# Building a Helical Binder for an F-box Associated Domain, Replacement by Replacement

The target, an F-box associated domain-containing protein from *Capsella rubella* (possibly just one domain of it), has this sequence: MEGVNSEKRNGKVRCSFGYDPLGEQFKVLRITWLRKGTQEWLGEYHVLTLGTGNLSWRKIQCRILHYPLEDNGICINGVLYYPARLSTGKHTMVCFDVRSEKFFIANID

The starting binder, a minibinder of 89 residues, is the first template: MDEIDRLFAEFDEQLERAERTKDPKERERAIDQLAQQALKEFKKLRKKMKKKGGSKEERRYLLQKFTEFFQSILRVIVKSEDDDDDDDN

The two are predicted to dock like this:
């Protein structure tokens, strides 16, 4: 199942909900990736902040190209945790700080 | 209890109406207004609960109910984006 054409149209999308208890805001982290060519993936990272009067996705930077393995990570005290695959093929746990919107790798291996 | 149930029944009804709105811009605006209203209500209820000394379970339940509703909003947003993109041109 190559999926090159359909992945462009139906590219894989993973969403996770986060709550920032300090800012009292709900945010959605959306990670999309599309297969381009046989082994190339284009990843985009967007955040939606609900209830701010501007319902639009904001593209954010992530220096660690990764793709969540499943929807709906676990949010604990303002940090969203989800398993992900890195561009190297390694699986790891990624952390997303909901307030600062920055990504970190958890050292669980 | 009845107040929370009534609140979310109203929220769900408003979300259904927004979902049926054909114009993408009007639909987006309606969803945004609903999200703003829901967030405002969430903050009001949390503040009220702090004054009453609400339990940890009550605070978690409130967060759970609002999280579930915001997830419903997201489903509508994603469905609308798919419908708009799936039109053959």
């Amino acid at each position: 199942m190559e999926g090159v054409n359909s992945e462009k149209r139906n590219g894989k999308v993973r969403c996770s909900f986060g709550y920032d208890p300090l800012g009292e805001q709900f945010k959605v982290l959306r990670i999309t990736w599309l297969r381009k060519g046989t082994q190339e993936w284009l990843g985009e990272y967007h955040v939606l902040t609900l209830g701010t009067g501007n319902l639009s996705w904001r593209k954010i930077q992530c220096r660690i190209l990764h793709y969540p393995l499943e929807d709906n990570g676990i949010c604990i005290n303002g940090v969203l945790y989800y398993p992900a695959r890195l561009s190297t093929g390694k699986h790891t746990m990624v952390c997303f700080d909901v307030r600062s919107e920055k990504f970190f790798i958890a050292n669980i291996d | 209890m009845d107040e929370i149930d009534r609140l979310f029944a109203e929220f769900d009804e408003q979300l259904e109406r927004a979902e049926r709105t054909k114009d993408p811009k009007e639909r987006e605006r309606a969803i945004d207004q609903l999200a703003q209203q829901a967030l405002k209500e969430f903050k009001k209820l949390r503040k009220k609960m702090k004054k009453k000394g609400g339990s940890k379970e009550e605070r978690r339940y409130l967060l759970q109910k609002f999280t579930e509703f915001f997830q419903s909003i997201l489903r509508v947003i994603v469905k609308s984006e798919d419908d708009d993109d799936d039109d053959d041109n």

## The site on the target

The target's site combines strands and loops. The strands supply F17, Y19, F26, V28, L48 and L50, which are greasy or aromatic, along with Q25 and two charged residues, E24 and R30. The loops supply G23, G51, T52, G53, N54, L55 and W57.

The starting binder meets this surface with two helices. On helix 2, E28, I31 and D32 lie near the target's L55, Q36 and L39 reach its glycine loop, F42 sits against Y19 and F26, and K43 and R46 are next to E24. On helix 3, L63 and F70 cover the aromatic strand residues, Q71 touches F17, L74 meets V28 and W57, I77 meets L55, and E81 pairs with R30.

Both the complexes and the verdicts on them are computed: each replacement is judged from a modelled structure and how its interface scores, and nothing here has been measured. At each step, a replacement joins the template only if it scores above it.

## Where the two helices meet the strands and L55

Q: Step 1 is F42->L. F42 is on the binder's helix 2, where its ring rests against the target's Y19 and F26. Can a smaller, non-aromatic side chain do the same work?

A: The replacement is predicted to be strongly harmful, and the template stays as it is. The model finds no reliable placement for L42, so its new contacts can't be read. A likely reason is the loss of the aromatic ring that faced two aromatic target residues.

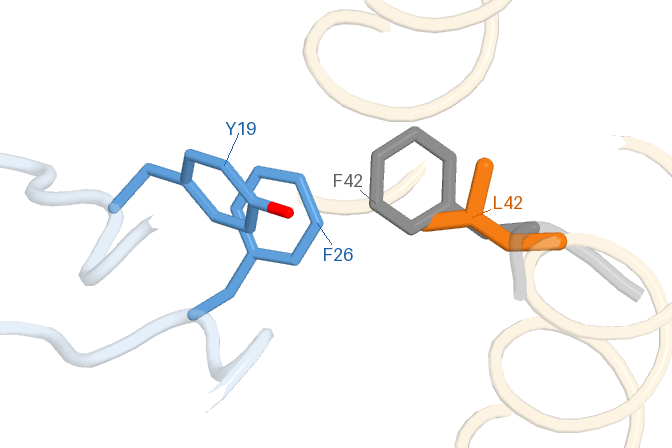
Close-up of F42->L, with the old side chain gray, the new one orange and the target's Y19 and F26 blue. Only one of the repeated predictions is pictured each time, with dashes for its possible hydrogen bonds; the text counts only contacts that most of the models share.

Q: Step 2 is I77->W. I77, on the binder's helix 3, makes its contact with the target's L55. What does a much larger aromatic side chain do here?

A: It scores far below the template, which is kept. The modelled complex is too uncertain to show what W77 would touch. Tryptophan is much bulkier than isoleucine, so it may simply not fit in the space beside L55.

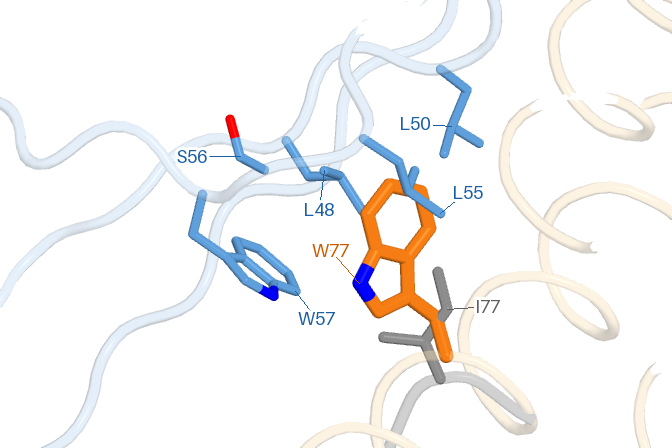
Close-up of I77->W, the variant laid onto the earlier design's pose, with the target's L48, L50, L55, S56 and W57.

Q: Step 3 is Q71->M. Q71 is on helix 3 of the binder and lies against the target's F17. How does a greasy side chain of similar length compare?

A: It is predicted to be harmless: the score is about level with the template's, and Q71 stays. M71 still lies against F17. That unchanged contact fits the flat result, and suggests that F17 accepts either a polar or a greasy neighbor here.

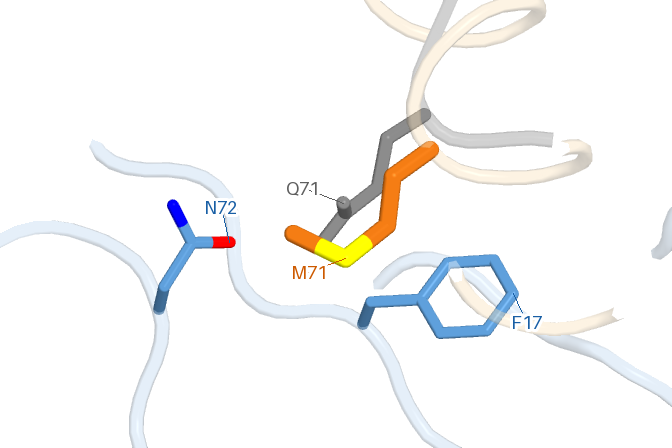
Close-up of Q71->M, with the target's F17 and N72.

Q: Step 4 is I77->M, back at the helix 3 position that touches the target's L55. Methionine is greasy like isoleucine, but unbranched and more flexible. Is that close enough?

A: No, by the prediction: the replacement is harmful, though less so than tryptophan at the same position, and I77 remains. Again the model gives no dependable view of the new side chain. Greasiness alone seems not to be enough, and the shape of the side chain probably matters as well.

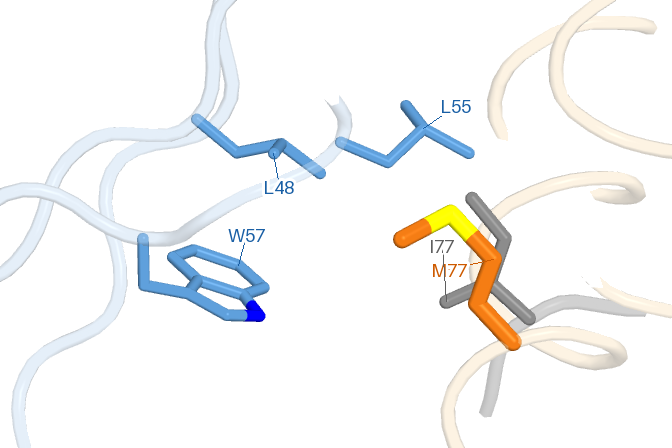
Close-up of I77->M, with the target's L48, L55 and W57.

Q: Step 5 is L74->W. L74 sits on the binder's helix 3, in contact with the target's V28 and W57. What changes when a large aromatic side chain takes its place?

A: Very little in the score, which lands about where the template's does, so L74 is kept. The contacts do shift: W74 keeps V28, loses W57 and picks up the target's C15. One contact gained for one lost may explain why the replacement looks neutral.

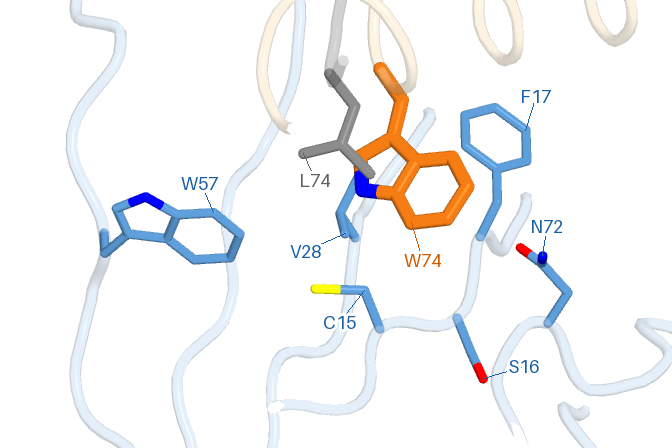
Close-up of L74->W, with the target's C15, S16, F17, V28, W57 and N72.

Q: Step 6 is L63->I. L63, at the start of the helix 3 contacts, lies against the target's Y19 and F26. Leucine and isoleucine have the same size and greasiness and differ only in where they branch. Does that matter?

A: It appears to. The replacement is predicted to destabilize the complex, and the template goes on unchanged. I63 has no trustworthy position in the model, so the contacts don't show why. Since only the branching differs, shape is the likeliest cause.

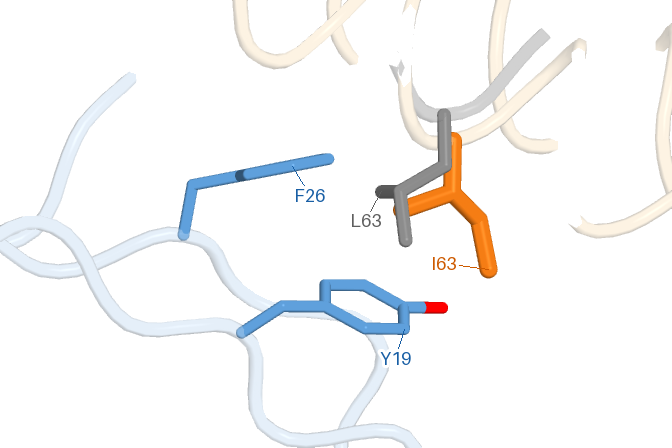
Close-up of L63->I, with the target's Y19 and F26.

## The helix 3 face toward F17, F26 and L55

Q: Step 7 is Q71->K. Q71 still lies against the target's F17, as it did before the methionine trial. What does a long, positively charged side chain do there?

A: This one is predicted to be helpful. It scores above the template and is carried forward, so the template now has K71. The listed contact is the same as before, with K71 lying against F17, and it doesn't explain the gain.

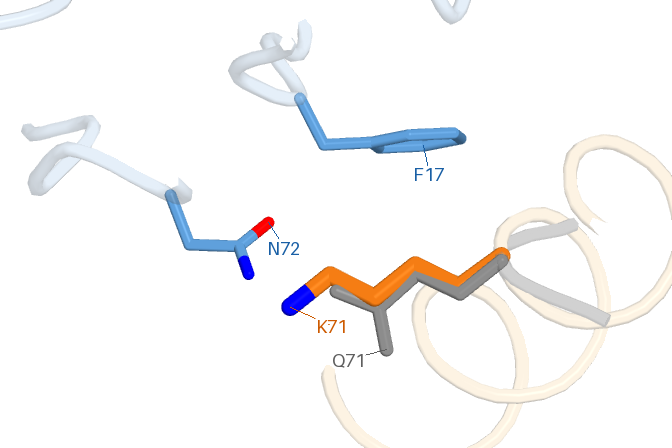
Close-up of Q71->K, with the target's F17 and N72.

Q: Step 8 is F66->Q. F66 is on the binder's helix 3 and only grazes the target's F26. With so little contact at stake, can a polar side chain stand in for it?

A: The score falls far below the template's, and F66 is retained. The model can't place Q66 with any confidence. The slight contact with F26 seems too little to account for so large a drop, so the greasy ring may also matter within the binder itself, though the contacts can't confirm this.

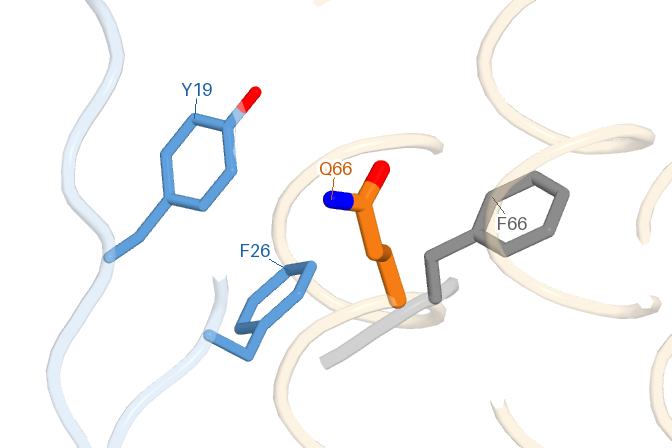
Close-up of F66->Q, with the target's Y19 and F26.

Q: Step 9 is F66->E, at the same position with its light touch on the target's F26. How does a negatively charged side chain fare?

A: It is predicted to be strongly harmful too, and the template doesn't change. E66 also lacks a clear modelled position. Like glutamine, glutamate swaps a greasy ring for a polar group, and that shared change is the likely problem.

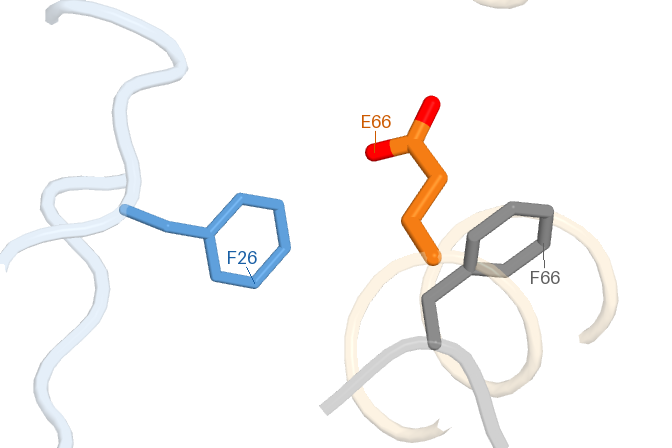
Close-up of F66->E, with the target's F26.

Q: Step 10 is I77->S, a third replacement for the helix 3 residue that meets the target's L55. Serine is small and polar. What does it do to the complex?

A: It is predicted to destabilize it severely, so I77 stays. No reliable contacts can be read for S77. Serine offers L55 much less greasy surface than isoleucine, which probably counts against it.

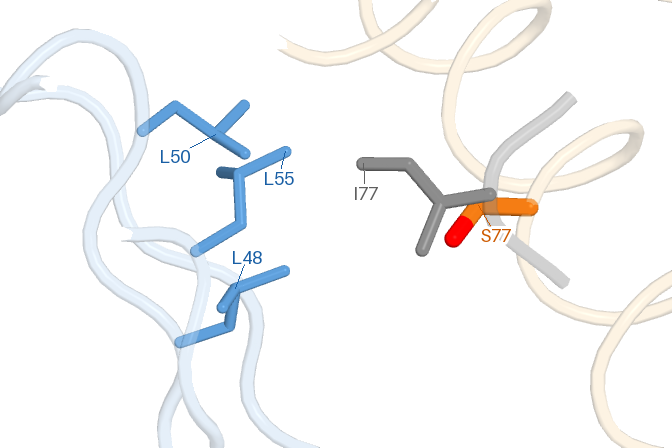
Close-up of I77->S, with the target's L48, L50 and L55.

## The glycine loop and the charged residues

Q: Step 11 is Q36->V. Q36, on the binder's helix 2, lies against the target's G51. What happens when this polar side chain becomes a shorter, greasy one?

A: The two designs score about the same, and the template keeps Q36. V36 still touches G51, and elsewhere the binder's D32 gains a hydrogen bond to the backbone of the target's N54. That extra bond brings no clear predicted benefit. The kept contact suggests that G51 isn't particular about polarity here.

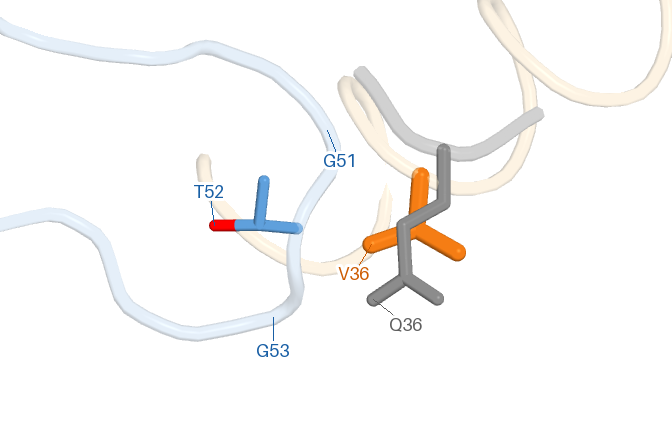
Close-up of Q36->V, with the target's G51, T52 and G53.

Q: Step 12 is E81->Q. E81, on the binder's helix 3, forms a salt bridge with the target's R30 and a hydrogen bond to W57. Glutamine has nearly the same shape but no charge. Is the shape enough?

A: By the prediction it is not: the replacement scores far below the template, which still has E81. Q81 keeps the hydrogen bond to W57 but loses the salt bridge with R30. The missing negative charge is the likely cause.

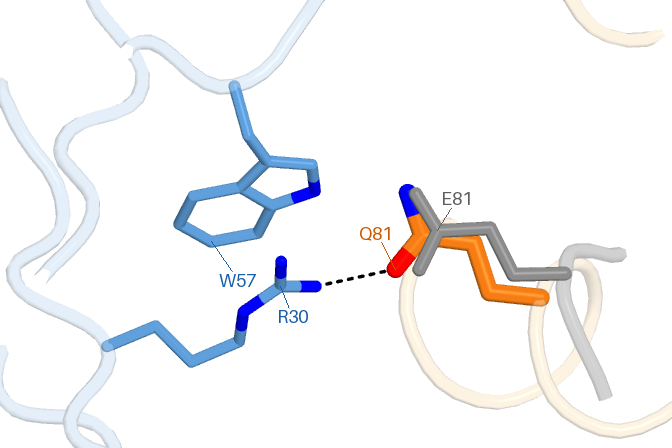
Close-up of E81->Q, with the target's R30 and W57.

Q: Step 13 is K43->M. K43 is on helix 2 of the binder, against the target's negatively charged E24. Methionine is about as long but neutral. What follows?

A: A large predicted loss follows, and K43 holds its place. The modelled position of M43 is too unsure to interpret. Giving up a positive charge next to a negative one is the probable reason.

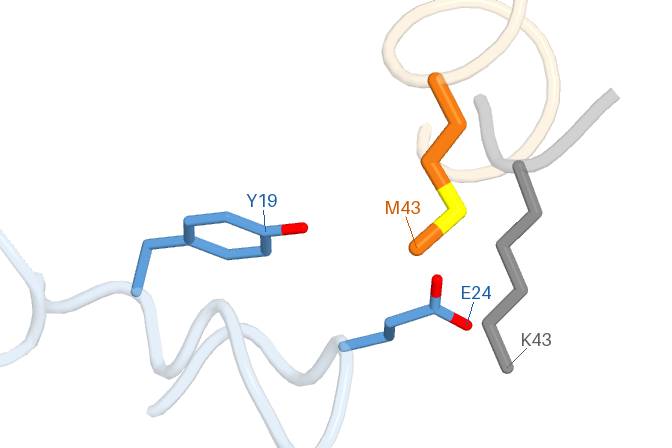
Close-up of K43->M, with the target's Y19 and E24.

Q: Step 14 is K43->R, at the same helix 2 position beside the target's E24. Arginine keeps the positive charge and can form more hydrogen bonds. How does it compare with lysine?

A: It is predicted to stabilize the complex and scores above the template. The replacement is carried forward, so the template now has R43 as well as K71. R43 still lies against E24 and adds hydrogen bonds to the backbone of the target's G23 and E24. Those added bonds plausibly account for the gain.

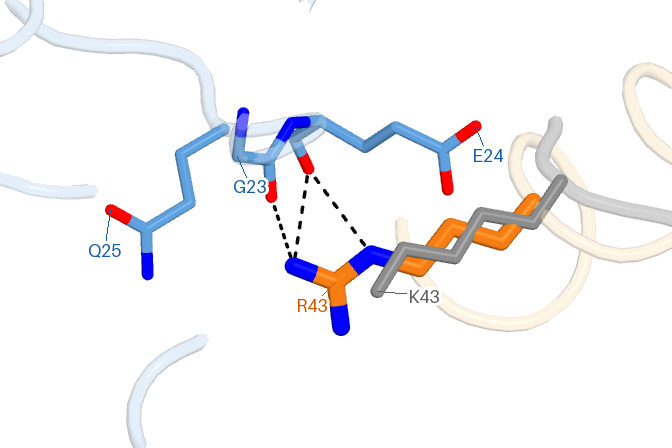
Close-up of K43->R, with the target's G23, E24 and Q25.

## From the middle of the helices to their edges

Q: Step 15 is L39->P. L39, on the binder's helix 2, rests against the target's F26 and G51. What does proline do at this point in the helix?

A: It is predicted to be very harmful, and L39 stays in the template. The model gives no firm position for P39. Proline tends to break or kink a helix when placed inside one, so the damage may reach beyond this single side chain.

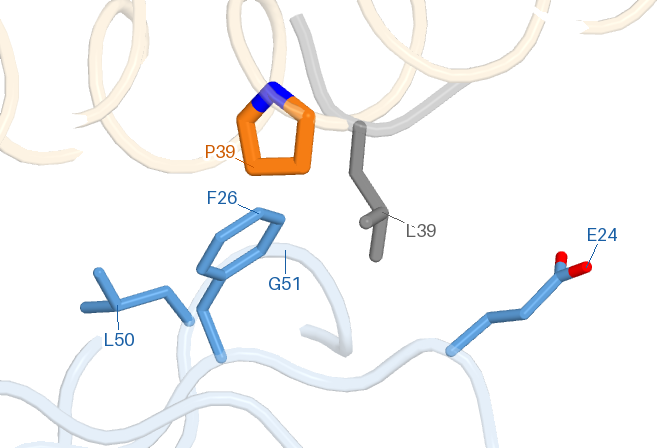
Close-up of L39->P, with the target's E24, F26, L50 and G51.

Q: Step 16 is F70->L. F70, on the binder's helix 3, touches the target's F17, F26 and L50 together. Can leucine, greasy but without a ring, cover the same ground?

A: The replacement scores far below the template, which keeps F70. L70 can't be placed reliably, so it is unclear which contacts survive. Leucine is smaller and not aromatic, and either difference could weaken the cover over three greasy neighbors.

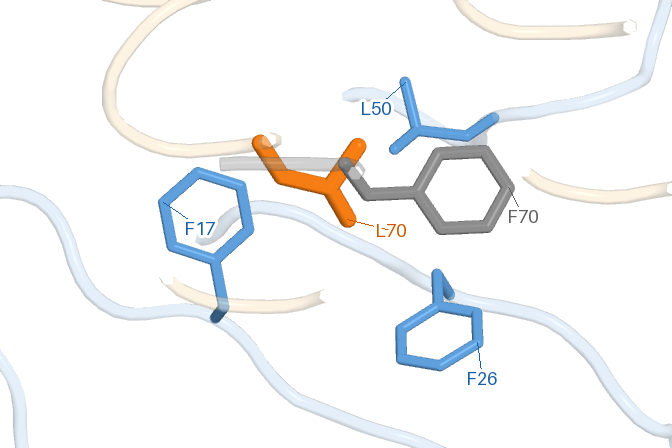
Close-up of F70->L, with the target's F17, F26 and L50.

Q: Step 17 is E19->D. E19 is on the binder's helix 1 and has no steady contact with the target. Does shortening this acidic side chain register at all?

A: Hardly: the score is about even with the template's, and E19 is kept. D19 has no steady contact with the target either. The charge is the same and the position lies away from the interface, so a neutral result is unsurprising.

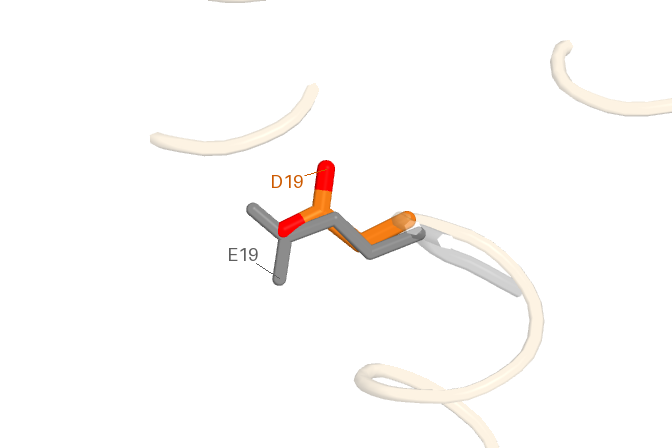
Close-up of E19->D, where no target residue is close enough to be drawn.

Q: Step 18 is R43->N. R43, on the binder's helix 2, lies against the target's E24 and has hydrogen bonds to the backbone of G23 and E24. Asparagine is shorter and neutral but can still form hydrogen bonds. Is that sufficient?

A: The prediction says it is harmful, and the template keeps R43. N43 still touches E24, bonds to its backbone and gains a hydrogen bond to the target's Y19, but the bond to G23 is gone. Nearby contacts shift as well: E28, L39 and R46 gain touches on L55, Q25 and Y19, while Q36 loses G53 and L39 loses G51. The lost positive charge beside E24 is a likely factor.

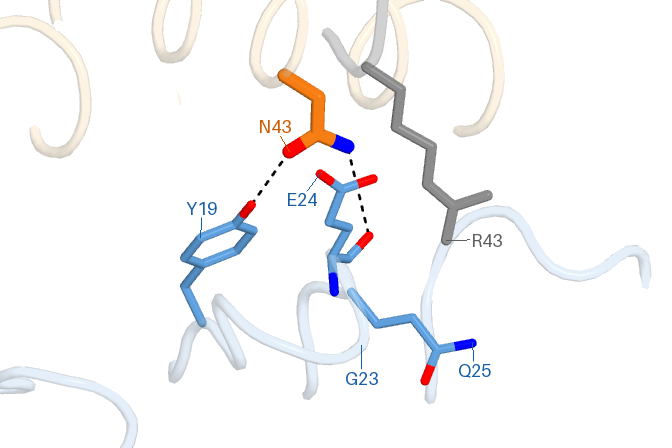
Close-up of R43->N, with the target's Y19, G23, E24 and Q25.

Q: Step 19 is E28->H. E28 is on the binder's helix 2, where in the current template it has only a faint contact with the target's L55. What does a histidine ring do in its place?

A: It is predicted to be helpful, scoring above the template, and it is carried forward. H28 lies firmly against L55 and forms a hydrogen bond to that residue's backbone. The fuller contact and the new bond probably explain the improvement.

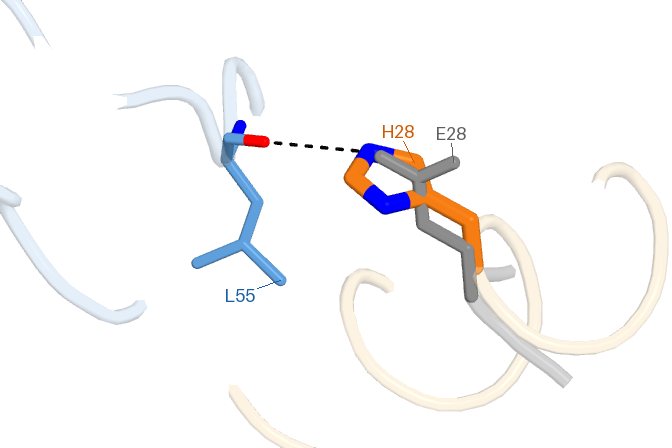
Close-up of E28->H, with the target's L55.

## The finished interface

The last template is the best design overall. It differs from the starting binder by Q71->K/K43->R/E28->H and is predicted to score far above it, with a confidently modelled interface. Its sequence is: MDEIDRLFAEFDEQLERAERTKDPKERHRAIDQLAQQALKEFRKLRKKMKKKGGSKEERRYLLQKFTEFFKSILRVIVKSEDDDDDDDN

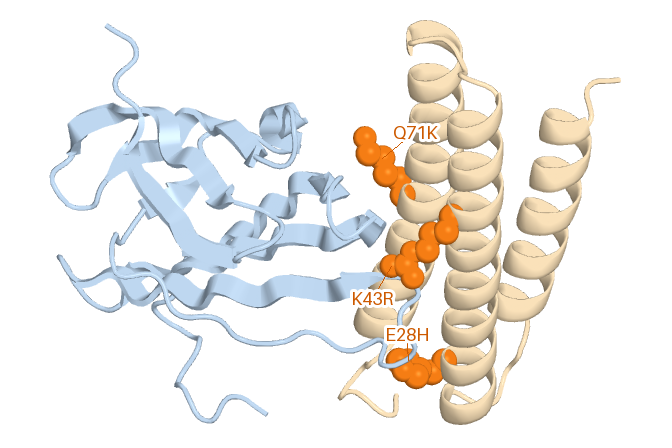
The whole final complex, with the target pale blue, the binder pale orange and the side chains that differ from the start shown as orange spheres.

## What this target wants from a binder

The predictions favor a greasy, well-shaped center. On the binder, F42 and F70 serve the target's aromatic strand residues, and leucine is predicted to be a poor substitute for either. L63 belongs to the same patch, and even isoleucine is predicted to do worse there. F66 should stay greasy, since both polar replacements score far lower, although its faint contact with the target doesn't explain why.

Beside the target's L55, the predictions favor isoleucine at position 77 over tryptophan, methionine or serine, so neither extra bulk nor greasiness alone is a safe guide. Position 28 seems to suit a side chain that can both touch L55 and bond to its backbone, as histidine does.

Charges should match their partners. Position 43 wants a positive side chain beside the target's E24, with arginine predicted to be better than lysine, and neutral methionine and asparagine both worse. Position 81 wants a negative charge for R30, because glutamine scores far lower even though it keeps the bond to W57.

Some positions look more forgiving. At 71, glutamine and methionine score about alike and lysine scores higher, for reasons the contacts leave open. Valine at 36 and tryptophan at 74 are predicted to be neutral, as is aspartate at 19, away from the interface. Proline inside helix 2 is best avoided, judging from position 39.

All of this describes what the predictions favor. Whether any of these designs really binds is unknown.